# Fitting a minibinder to a HEPN domain

A surface that mixes oily and charged side chains poses a chemical problem: a binder must cover the hydrophobic parts without cutting off nearby charges from water and leaving them unpaired. This largely helical site, on a HEPN domain-containing protein from the PVC group, is such a surface.

Target sequence: MASINHFKQNHPVHLARRDAYFEAAVHALRKGAHPSSTVLEEGCYTETLFLLRVARLHARFSVRSPDVSEADEQFAHFVDLLTGSVKAILSMLDLRKMILKEQSFSFLGSNQATIGLQAEEYQRRAVELVRALLSTLALAEDSFESLKQKNTSSLDEGGRERYSRAQAHVAELMKREQHRYAIAPSLGRIQLD

Starting minibinder, 63 residues: MSDEEKLSKKFEKFDKWKKAMKALPEALEDIKENPDNSKYSKEDVEKKQEDVKKARLELEKED

Folding the sequences together gives this model.
């Protein structure tokens, strides 16, 4: 009785938050991911990881019991694929930075050219991973839109109203977050020596 | 840990990362505009880069 009413009131809110934070993650990634860039920014990938994890928590909160439902399994699947790909990109960027830092200590002898080639290899791998990520993202977006439609069409009128209100609230919050995240146009991407 | 506490901690870690990420371009811009008289040394920039990495790694940890 009380648990059923609690679920009916909270389910649409958590569902809306799941969906809005996933959409914000997609937006951050599509706005910032640049597979043709010679310098990759880590900022959009870190923001994407954060938003995907917030969305994943709300997906867990949107189910009636602690057991994973089919909808939660579908959502977890494409979120886990995207998360893994983003982490791999960040790891390659970290390896490149570490190798370039070591290059400054290996100024004696022929190691400079070898270390430079290693850093270029990790940069190329990161670019390849970005291209693969964007292909995977297109498929994940299609699956997400289908899941979103299925889940929202099953809500009653009160549930859809709560969904829409919660969705609008997250959109407002992300608008403020994007303003605080934005880097001045004169700086563009963060440049590392 | 409650749902609200889990979310609050994730937002705290994200805000820490955002603060670190904002500070780095500010230092780089000052060095570009004031190469002989910048408020920031190379050591300051390196510390800010490390702060960004540490904050990101904290975000990557699962709860």
């Amino acid at each position: 009785m009380a648990s059923i009413n609690h679920f009916k009131q909270n389910h649409p809110v958590h569902l809306a938050r799941r969906d809005a934070y996933f959409e914000a993650a997609v937006h951050a990634l599509r706005k910032g991911a640049h597979p043709s860039s010679t310098v990759l920014e880590e900022g959009c990938y870190t923001e994407t990881l954060f938003l995907l994890r917030v969305a994943r928590l709300h997906a867990r909160f949107s189910v009636r019991s602690p057991d994973v439902s089919e909808a939660d399994e579908q959502f977890a699947h494409f979120v886990d694929l995207l998360t893994g790909s983003v982490k791999a990109i960040l790891s390659m960027l970290d390896l490149r930075k570490m190798i370039l830092k070591e290059q400054s200590f290996s100024f004696l002898g022929s190691n400079q050219a070898t270390i430079g080639l290693q850093a270029e290899e990790y940069q190329r791998r990161a670019v390849e991973l970005v291209r693969a990520l964007l292909s995977t993202l297109a498929l994940a977006e299609d699956s997400f839109e289908s899941l979103k439609q299925k889940n929202t069409s099953s809500l009653d009128e009160g549930g859809r109203e709560r969904y829409s209100r919660a969705q609008a609230h997250v959109a407002e919050l992300m608008k403020r977050e994007q303003h605080r995240y934005a880097i001045a146009p004169s700086l563009g991407r963060i440049q590392l020596d | 840990m409650s749902d609200e506490e889990k979310l609050s901690k994730k937002f705290e870690k994200f805000d820490k990362w955002k603060k670190a990420m904002k500070a780095l371009p500010e230092a780089l811009e000052d060095i570009k505009e004031n190469p002989d008289n910048s408020k920031y040394s190379k050591e300051d920039v390196e510390k800010k880069q490390e702060d960004v990495k540490k904050a990101r790694l904290e975000l990557e940890k699962e709860d």

All structures and outcomes here come from comparing computed models of the complex, and none is measured. Mutations always refer to the binder. Each mutant is built on the running best, initially the starting design, and is compared with it.

## The middle of helix 1

Q: Binder Phe14 lies against target Glu47 and Phe50. How is binding affected by p.Phe14Tyr?

A: Positively, in the prediction, and this mutant becomes the running best. Tyrosine keeps both contacts and adds a hydrogen bond to Glu47. The pose also shifts: binder Phe11 reaches target Val54, binder Trp17 meets target Glu47, and the backbone of binder Leu59 bonds to target Arg53. The gain may reflect this resettling as well as the hydroxyl's own bond.

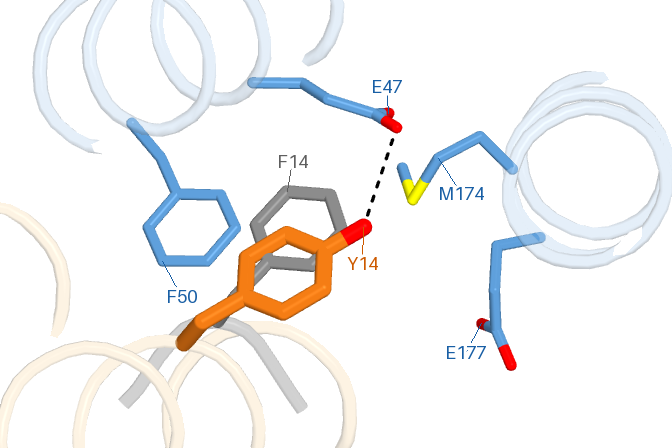
The p.Phe14Tyr site, with the old side chain gray, the new one orange, and target residues, including Glu47 and Phe50, blue. Dashes in these pictures mark polar contacts in a single prediction; a bond that most other predictions lack is treated as absent in the text.

## Helix 2 and the acidic pair

Q: Binder Arg56 forms salt bridges with target Glu42 and Asp94 and touches Thr46. What is the expected binding outcome of p.Arg56Thr?

A: Binding is likely to be greatly impaired relative to the running best. No reliable bound arrangement emerges. Threonine is short and neutral, so it presumably cannot bridge the acids.

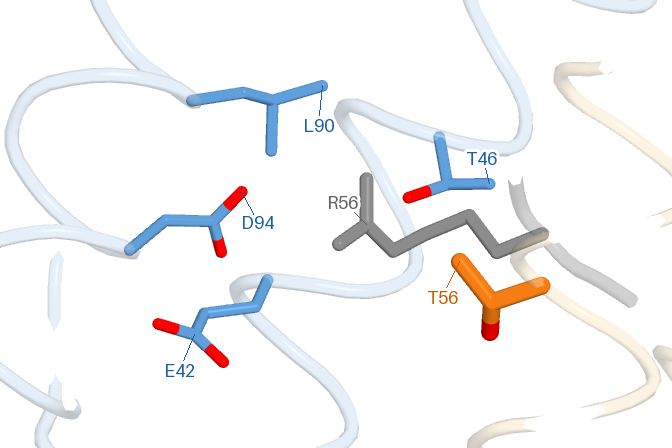
Mutation p.Arg56Thr beside target Glu42, Thr46, Leu90 and Asp94.

Q: Does p.Arg56Ile, which replaces the same bridging arginine with a hydrophobic residue, reduce affinity for the target?

A: Yes, predicted affinity falls sharply, and the binder's placement is uncertain. A branched hydrocarbon offers carboxylates no partner, which probably explains the loss.

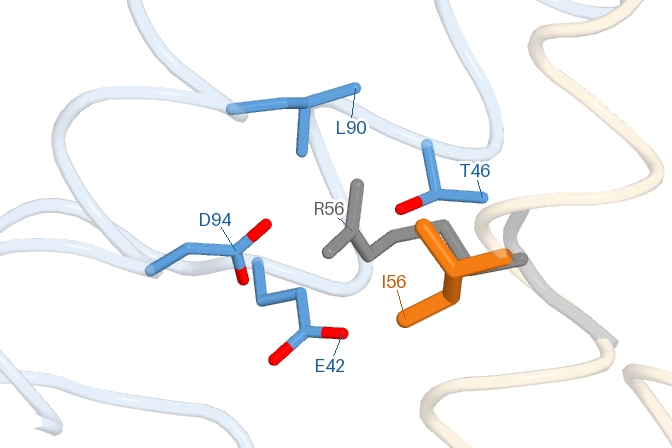
Mutation p.Arg56Ile, laid onto the earlier pose near target Glu42 and Asp94.

## The aromatic face of helix 1

Q: Binder Trp17 rests on target Gly43, Thr46, Glu47 and Tyr181. How would you characterise the impact of p.Trp17Ser on the bound state?

A: The modelled bound state is strongly destabilised, with no dependable pose. Glycine leaves room on a helix surface that a broad ring can cover, and serine is probably too small to do so.

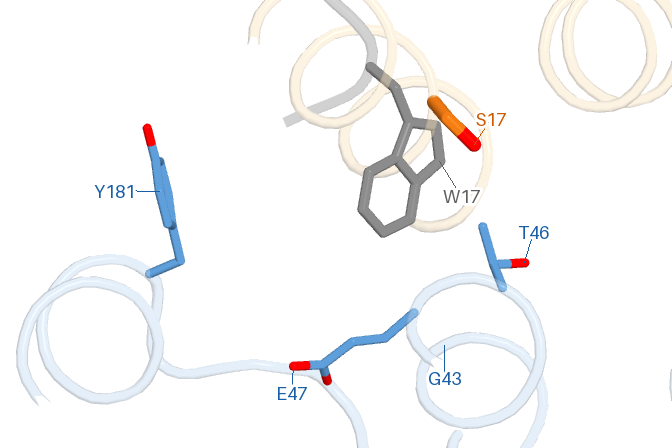
Mutation p.Trp17Ser with target Gly43, Thr46, Glu47 and Tyr181.

Q: Binder Phe11 sits among the target's Tyr21, Phe50 and Val54. How does p.Phe11Gln fare against the running best?

A: It fares far worse in the calculation, which cannot place the binder with confidence. A polar amide seems a poor substitute for a ring in this hydrophobic patch.

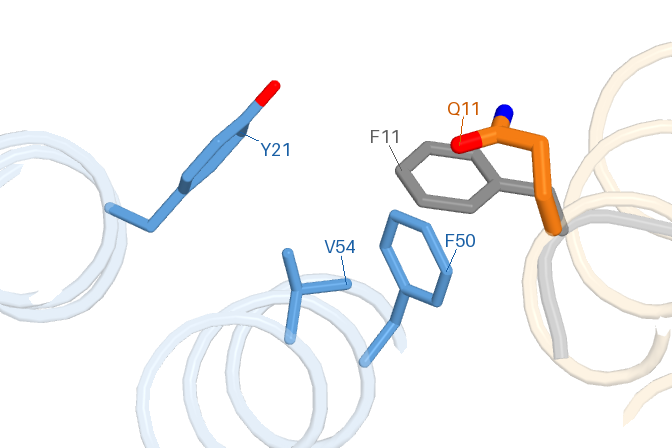
Mutation p.Phe11Gln among target Tyr21, Phe50 and Val54.

## Both helices around target Thr46

Q: Binder Arg56 still pairs with target Glu42 and Asp94. How is binding affected by p.Arg56Asn?

A: Very negatively, according to the prediction, and the docking is unresolved. Asparagine can donate hydrogen bonds, but it apparently lacks the reach or charge needed here.

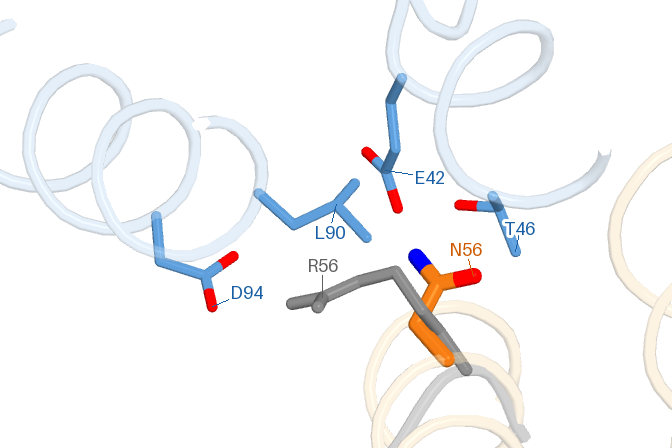
Mutation p.Arg56Asn, superimposed on the earlier pose by target Glu42 and Asp94.

Q: Binder Trp17 covers target Gly43, Thr46, Glu47 and Tyr181, while binder Lys61, in the terminal loop, grazes target Arg53. What outcome is expected for p.Trp17Asn + p.Lys61Asp?

A: Binding is expected to be much poorer. Asn17 retains only target Thr46, and Asp61 has no lasting contact. In a shifted pose, binder Met21 meets target Glu42 and Thr46 and binder Ile31 meets target Phe105, but binder Tyr14 loses its hydrogen bond. Removing the indole is a plausible cause, though this mutant cannot separate the two mutations.

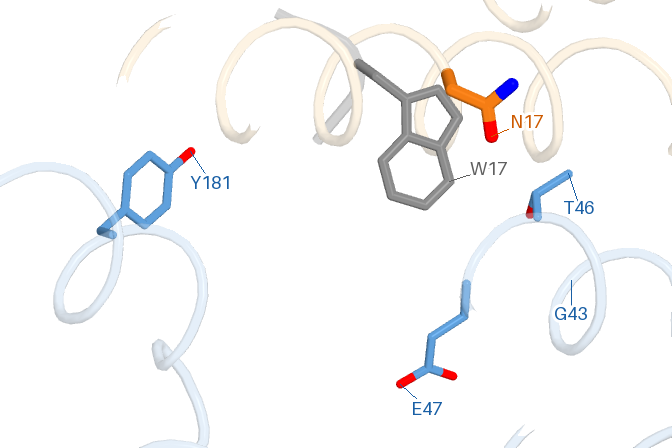
The p.Trp17Asn mutation with target Gly43, Thr46, Glu47 and Tyr181.

Q: Binder Glu60, at the end of helix 2, touches target Leu49 and makes a backbone hydrogen bond to target Arg53. Does p.Glu60Tyr reduce affinity?

A: Yes, computed affinity drops steeply. The ring may be too bulky, or the negative charge may matter, but without a trustworthy pose the contacts cannot settle this.

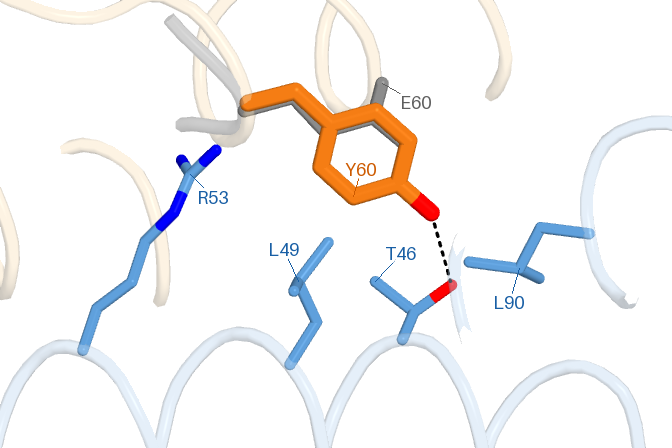
Mutation p.Glu60Tyr near target Thr46, Leu49, Arg53 and Leu90.

## Helix 1 beside target Gly43

Q: Binder Met21 only brushes target Gly43 and Tyr181. What impact does p.Met21Tyr have on the bound state?

A: The bound state is predicted to be stabilised, and the mutation joins the running best. The new ring lies against target Gly43 and Ala184, with a hydrogen bond to the Gly43 backbone. Although the pose shifts and binder Trp17 leaves target Glu47, tyrosine seems to fill space that methionine covered poorly.

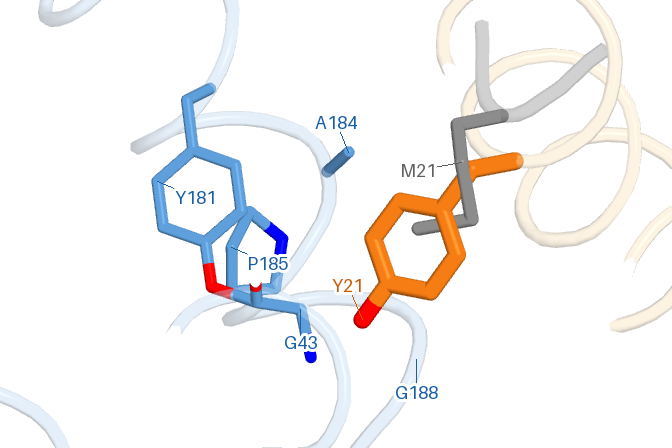
Mutation p.Met21Tyr with target Gly43, Tyr181 and Ala184.

Q: Binder Trp17 now contacts target Gly43 and Thr46. How does p.Trp17Leu fare compared with the running best?

A: It fares much worse in the model, giving no convincing complex. Hydrophobicity alone appears insufficient here, perhaps because leucine lacks a flat face.

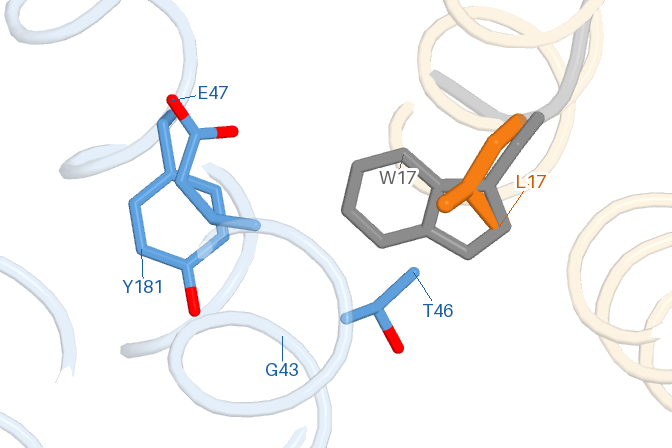
Mutation p.Trp17Leu, overlaid on the earlier pose by target Gly43 and Thr46.

Q: Binder Tyr21 contacts target Gly43 and Ala184, and binder Lys22 sits near the like charge of target Arg180. How is binding affected by p.Tyr21Ile + p.Lys22Ile?

A: Negatively, by a large predicted margin, and the pose becomes uncertain. Losing tyrosine's ring and hydrogen bond may outweigh any relief of repulsion, but neither mutation is tested alone.

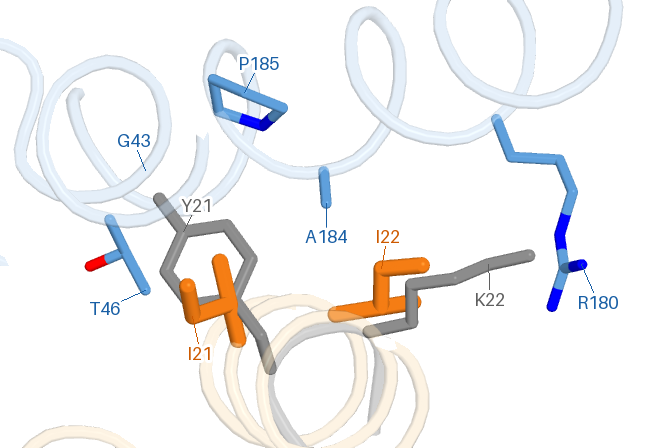
Mutations p.Tyr21Ile + p.Lys22Ile, laid onto the earlier pose near target Gly43, Arg180 and Ala184.

## Along the target's central helix

Q: Binder Lys10, in helix 1, leans on target Leu57 and the positively charged Arg53. What is the expected binding outcome of p.Lys10Leu?

A: Binding is predicted to improve, so this becomes the running best. Leucine nestles against target Phe50, Arg53 and Val54. It probably helps both by removing a repulsive charge and by extending the hydrophobic contact.

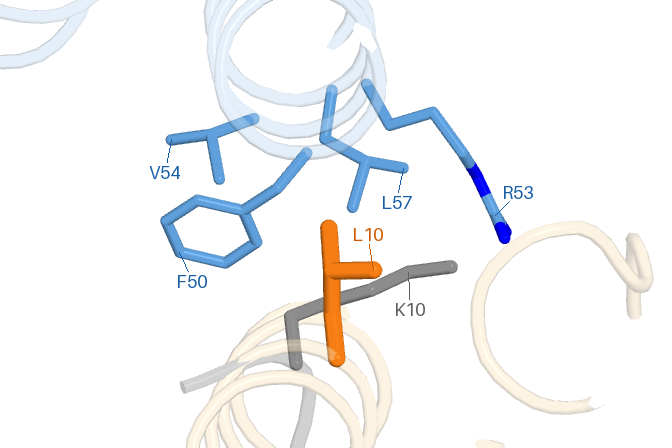
Mutation p.Lys10Leu with target Phe50, Arg53, Val54 and Leu57.

Q: Binder Trp17 remains over target Gly43 and Thr46. Does p.Trp17Tyr reduce affinity?

A: No, modelled affinity seems steady, and the running best keeps tryptophan. Tyrosine touches target Thr46 and hydrogen-bonds to it and to Glu42, while binder Pro25 picks up target Ile190. Set beside the other replacements, this suggests that position 17 needs an aromatic ring, though not necessarily an indole.

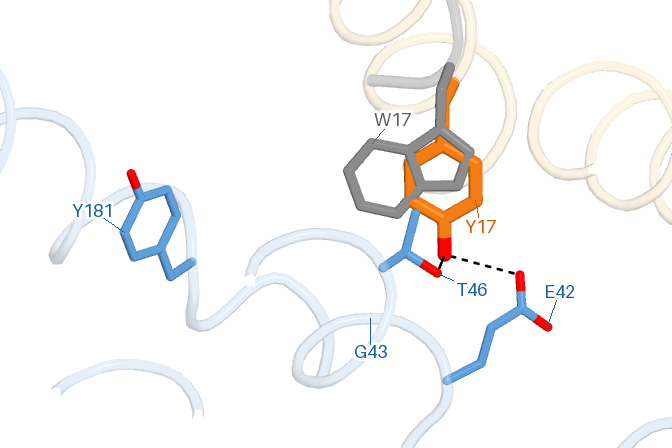
Mutation p.Trp17Tyr beside target Glu42, Gly43, Thr46 and Tyr181.

Q: In the running best, binder Tyr14 lies against target Glu47 and Phe50. How does the reversal p.Tyr14Phe fare?

A: It fares about equally in the prediction, and tyrosine stays. Phenylalanine makes the same contacts. The hydrogen bond to Glu47 is absent from this running best's model, which may be why the hydroxyl now matters little.

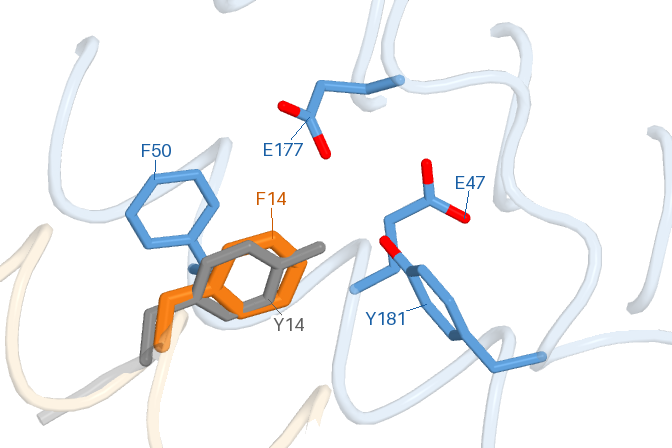
Mutation p.Tyr14Phe with target Glu47, Phe50, Glu177 and Tyr181.

Q: Binder Arg56 bridges target Glu42 and Asp94 while lying along Thr46 and Leu90. How would you characterise the impact of p.Arg56Met?

A: The computed bound state is greatly destabilised. Methionine still touches Thr46 and Leu90, but the salt bridges vanish, the pose shifts, and binder Glu60 loses a backbone hydrogen bond to target Lys87. Length without charge seems inadequate.

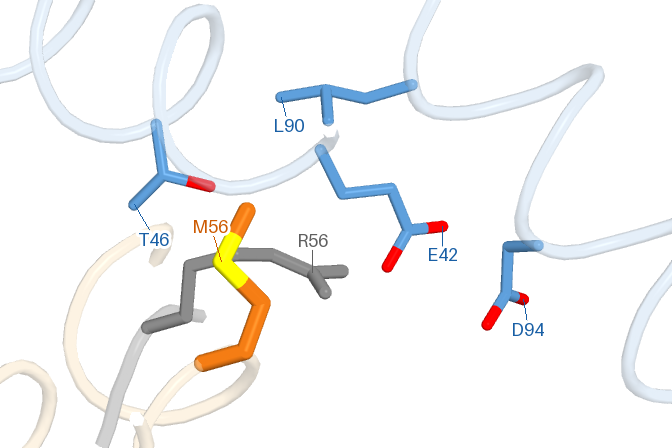
Mutation p.Arg56Met among target Glu42, Thr46, Leu90 and Asp94.

## The target loop and the acidic pair

Q: Binder Lys22 and Pro25, in helix 1, now make no consistent contact with the target. How is binding affected by p.Lys22Leu + p.Pro25Leu?

A: Positively, as modelled, and both mutations are carried forward. Leu25 settles against target loop residues Ala184 and Leu187, while Leu22 just skims target Arg180. New hydrophobic contact, a more regular helix without proline, and less positive charge near Arg180 could all contribute, so neither mutation can take sole credit.

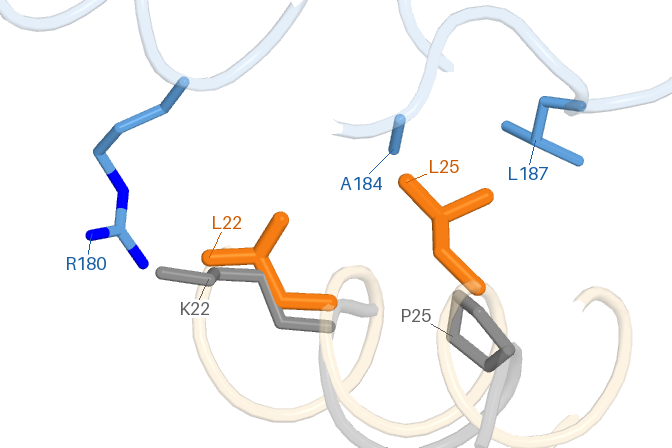
Mutations p.Lys22Leu + p.Pro25Leu near target Arg180, Ala184 and Leu187.

Q: Binder Arg56 retains its contacts with target Glu42, Asp94, Thr46 and Leu90. What outcome is expected for p.Arg56Tyr?

A: Binding is expected to be severely impaired, and arginine stays. The ring touches Thr46 and Leu90 but cannot form salt bridges, the likeliest reason for the loss. Elsewhere, binder Leu7 gains target Val54, but binder Tyr14 loses a hydrogen bond to target Glu47, and binder Leu59 and Glu60 part from target Phe50 and Leu49, respectively.

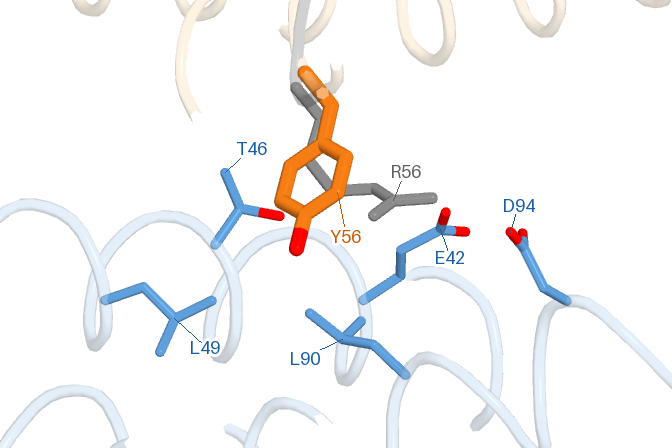
Mutation p.Arg56Tyr with target Glu42, Thr46, Leu49, Leu90 and Asp94.

## The whole interface

The best design overall carries p.Lys10Leu + p.Phe14Tyr + p.Met21Tyr + p.Lys22Leu + p.Pro25Leu. It ranks far above the start, and its interface is predicted with confidence.

Final sequence: MSDEEKLSKLFEKYDKWKKAYLALLEALEDIKENPDNSKYSKEDVEKKQEDVKKARLELEKED

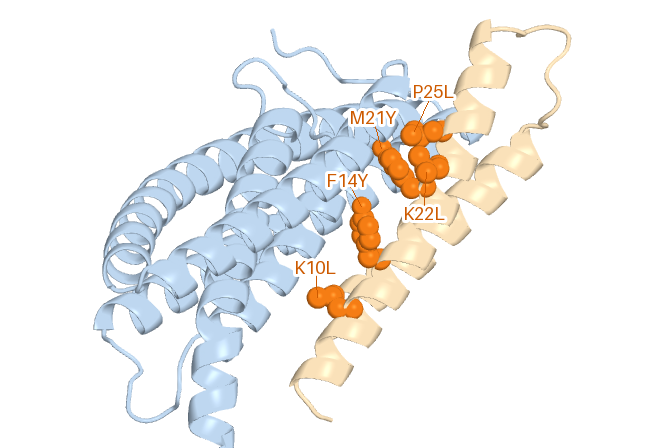
The final complex, with the target pale blue, the binder pale orange, and side chains that differ from the start as orange spheres.

On helix 2, the predictions favor arginine at binder position 56, where a long, positive side chain reaches target Glu42 and Asp94. They also favor keeping binder Glu60, although only tyrosine is tried in its place.

On helix 1, they favor hydrophobic residues at positions 10 and 11, here leucine and phenylalanine, over target Phe50 and Val54. A run of aromatic rings follows: tyrosine or phenylalanine at 14, with the hydroxyl's benefit depending on context; tryptophan or tyrosine at 17, against target Thr46; and tyrosine at 21, over target Gly43. Leucines at 22 and 25 are favored as a pair, with the latter reaching the target loop.

The changes to avoid, by these predictions, are a neutral residue at binder position 56, a nonaromatic one at 17, a polar amide at 11, and a positive charge at 10 beside target Arg53.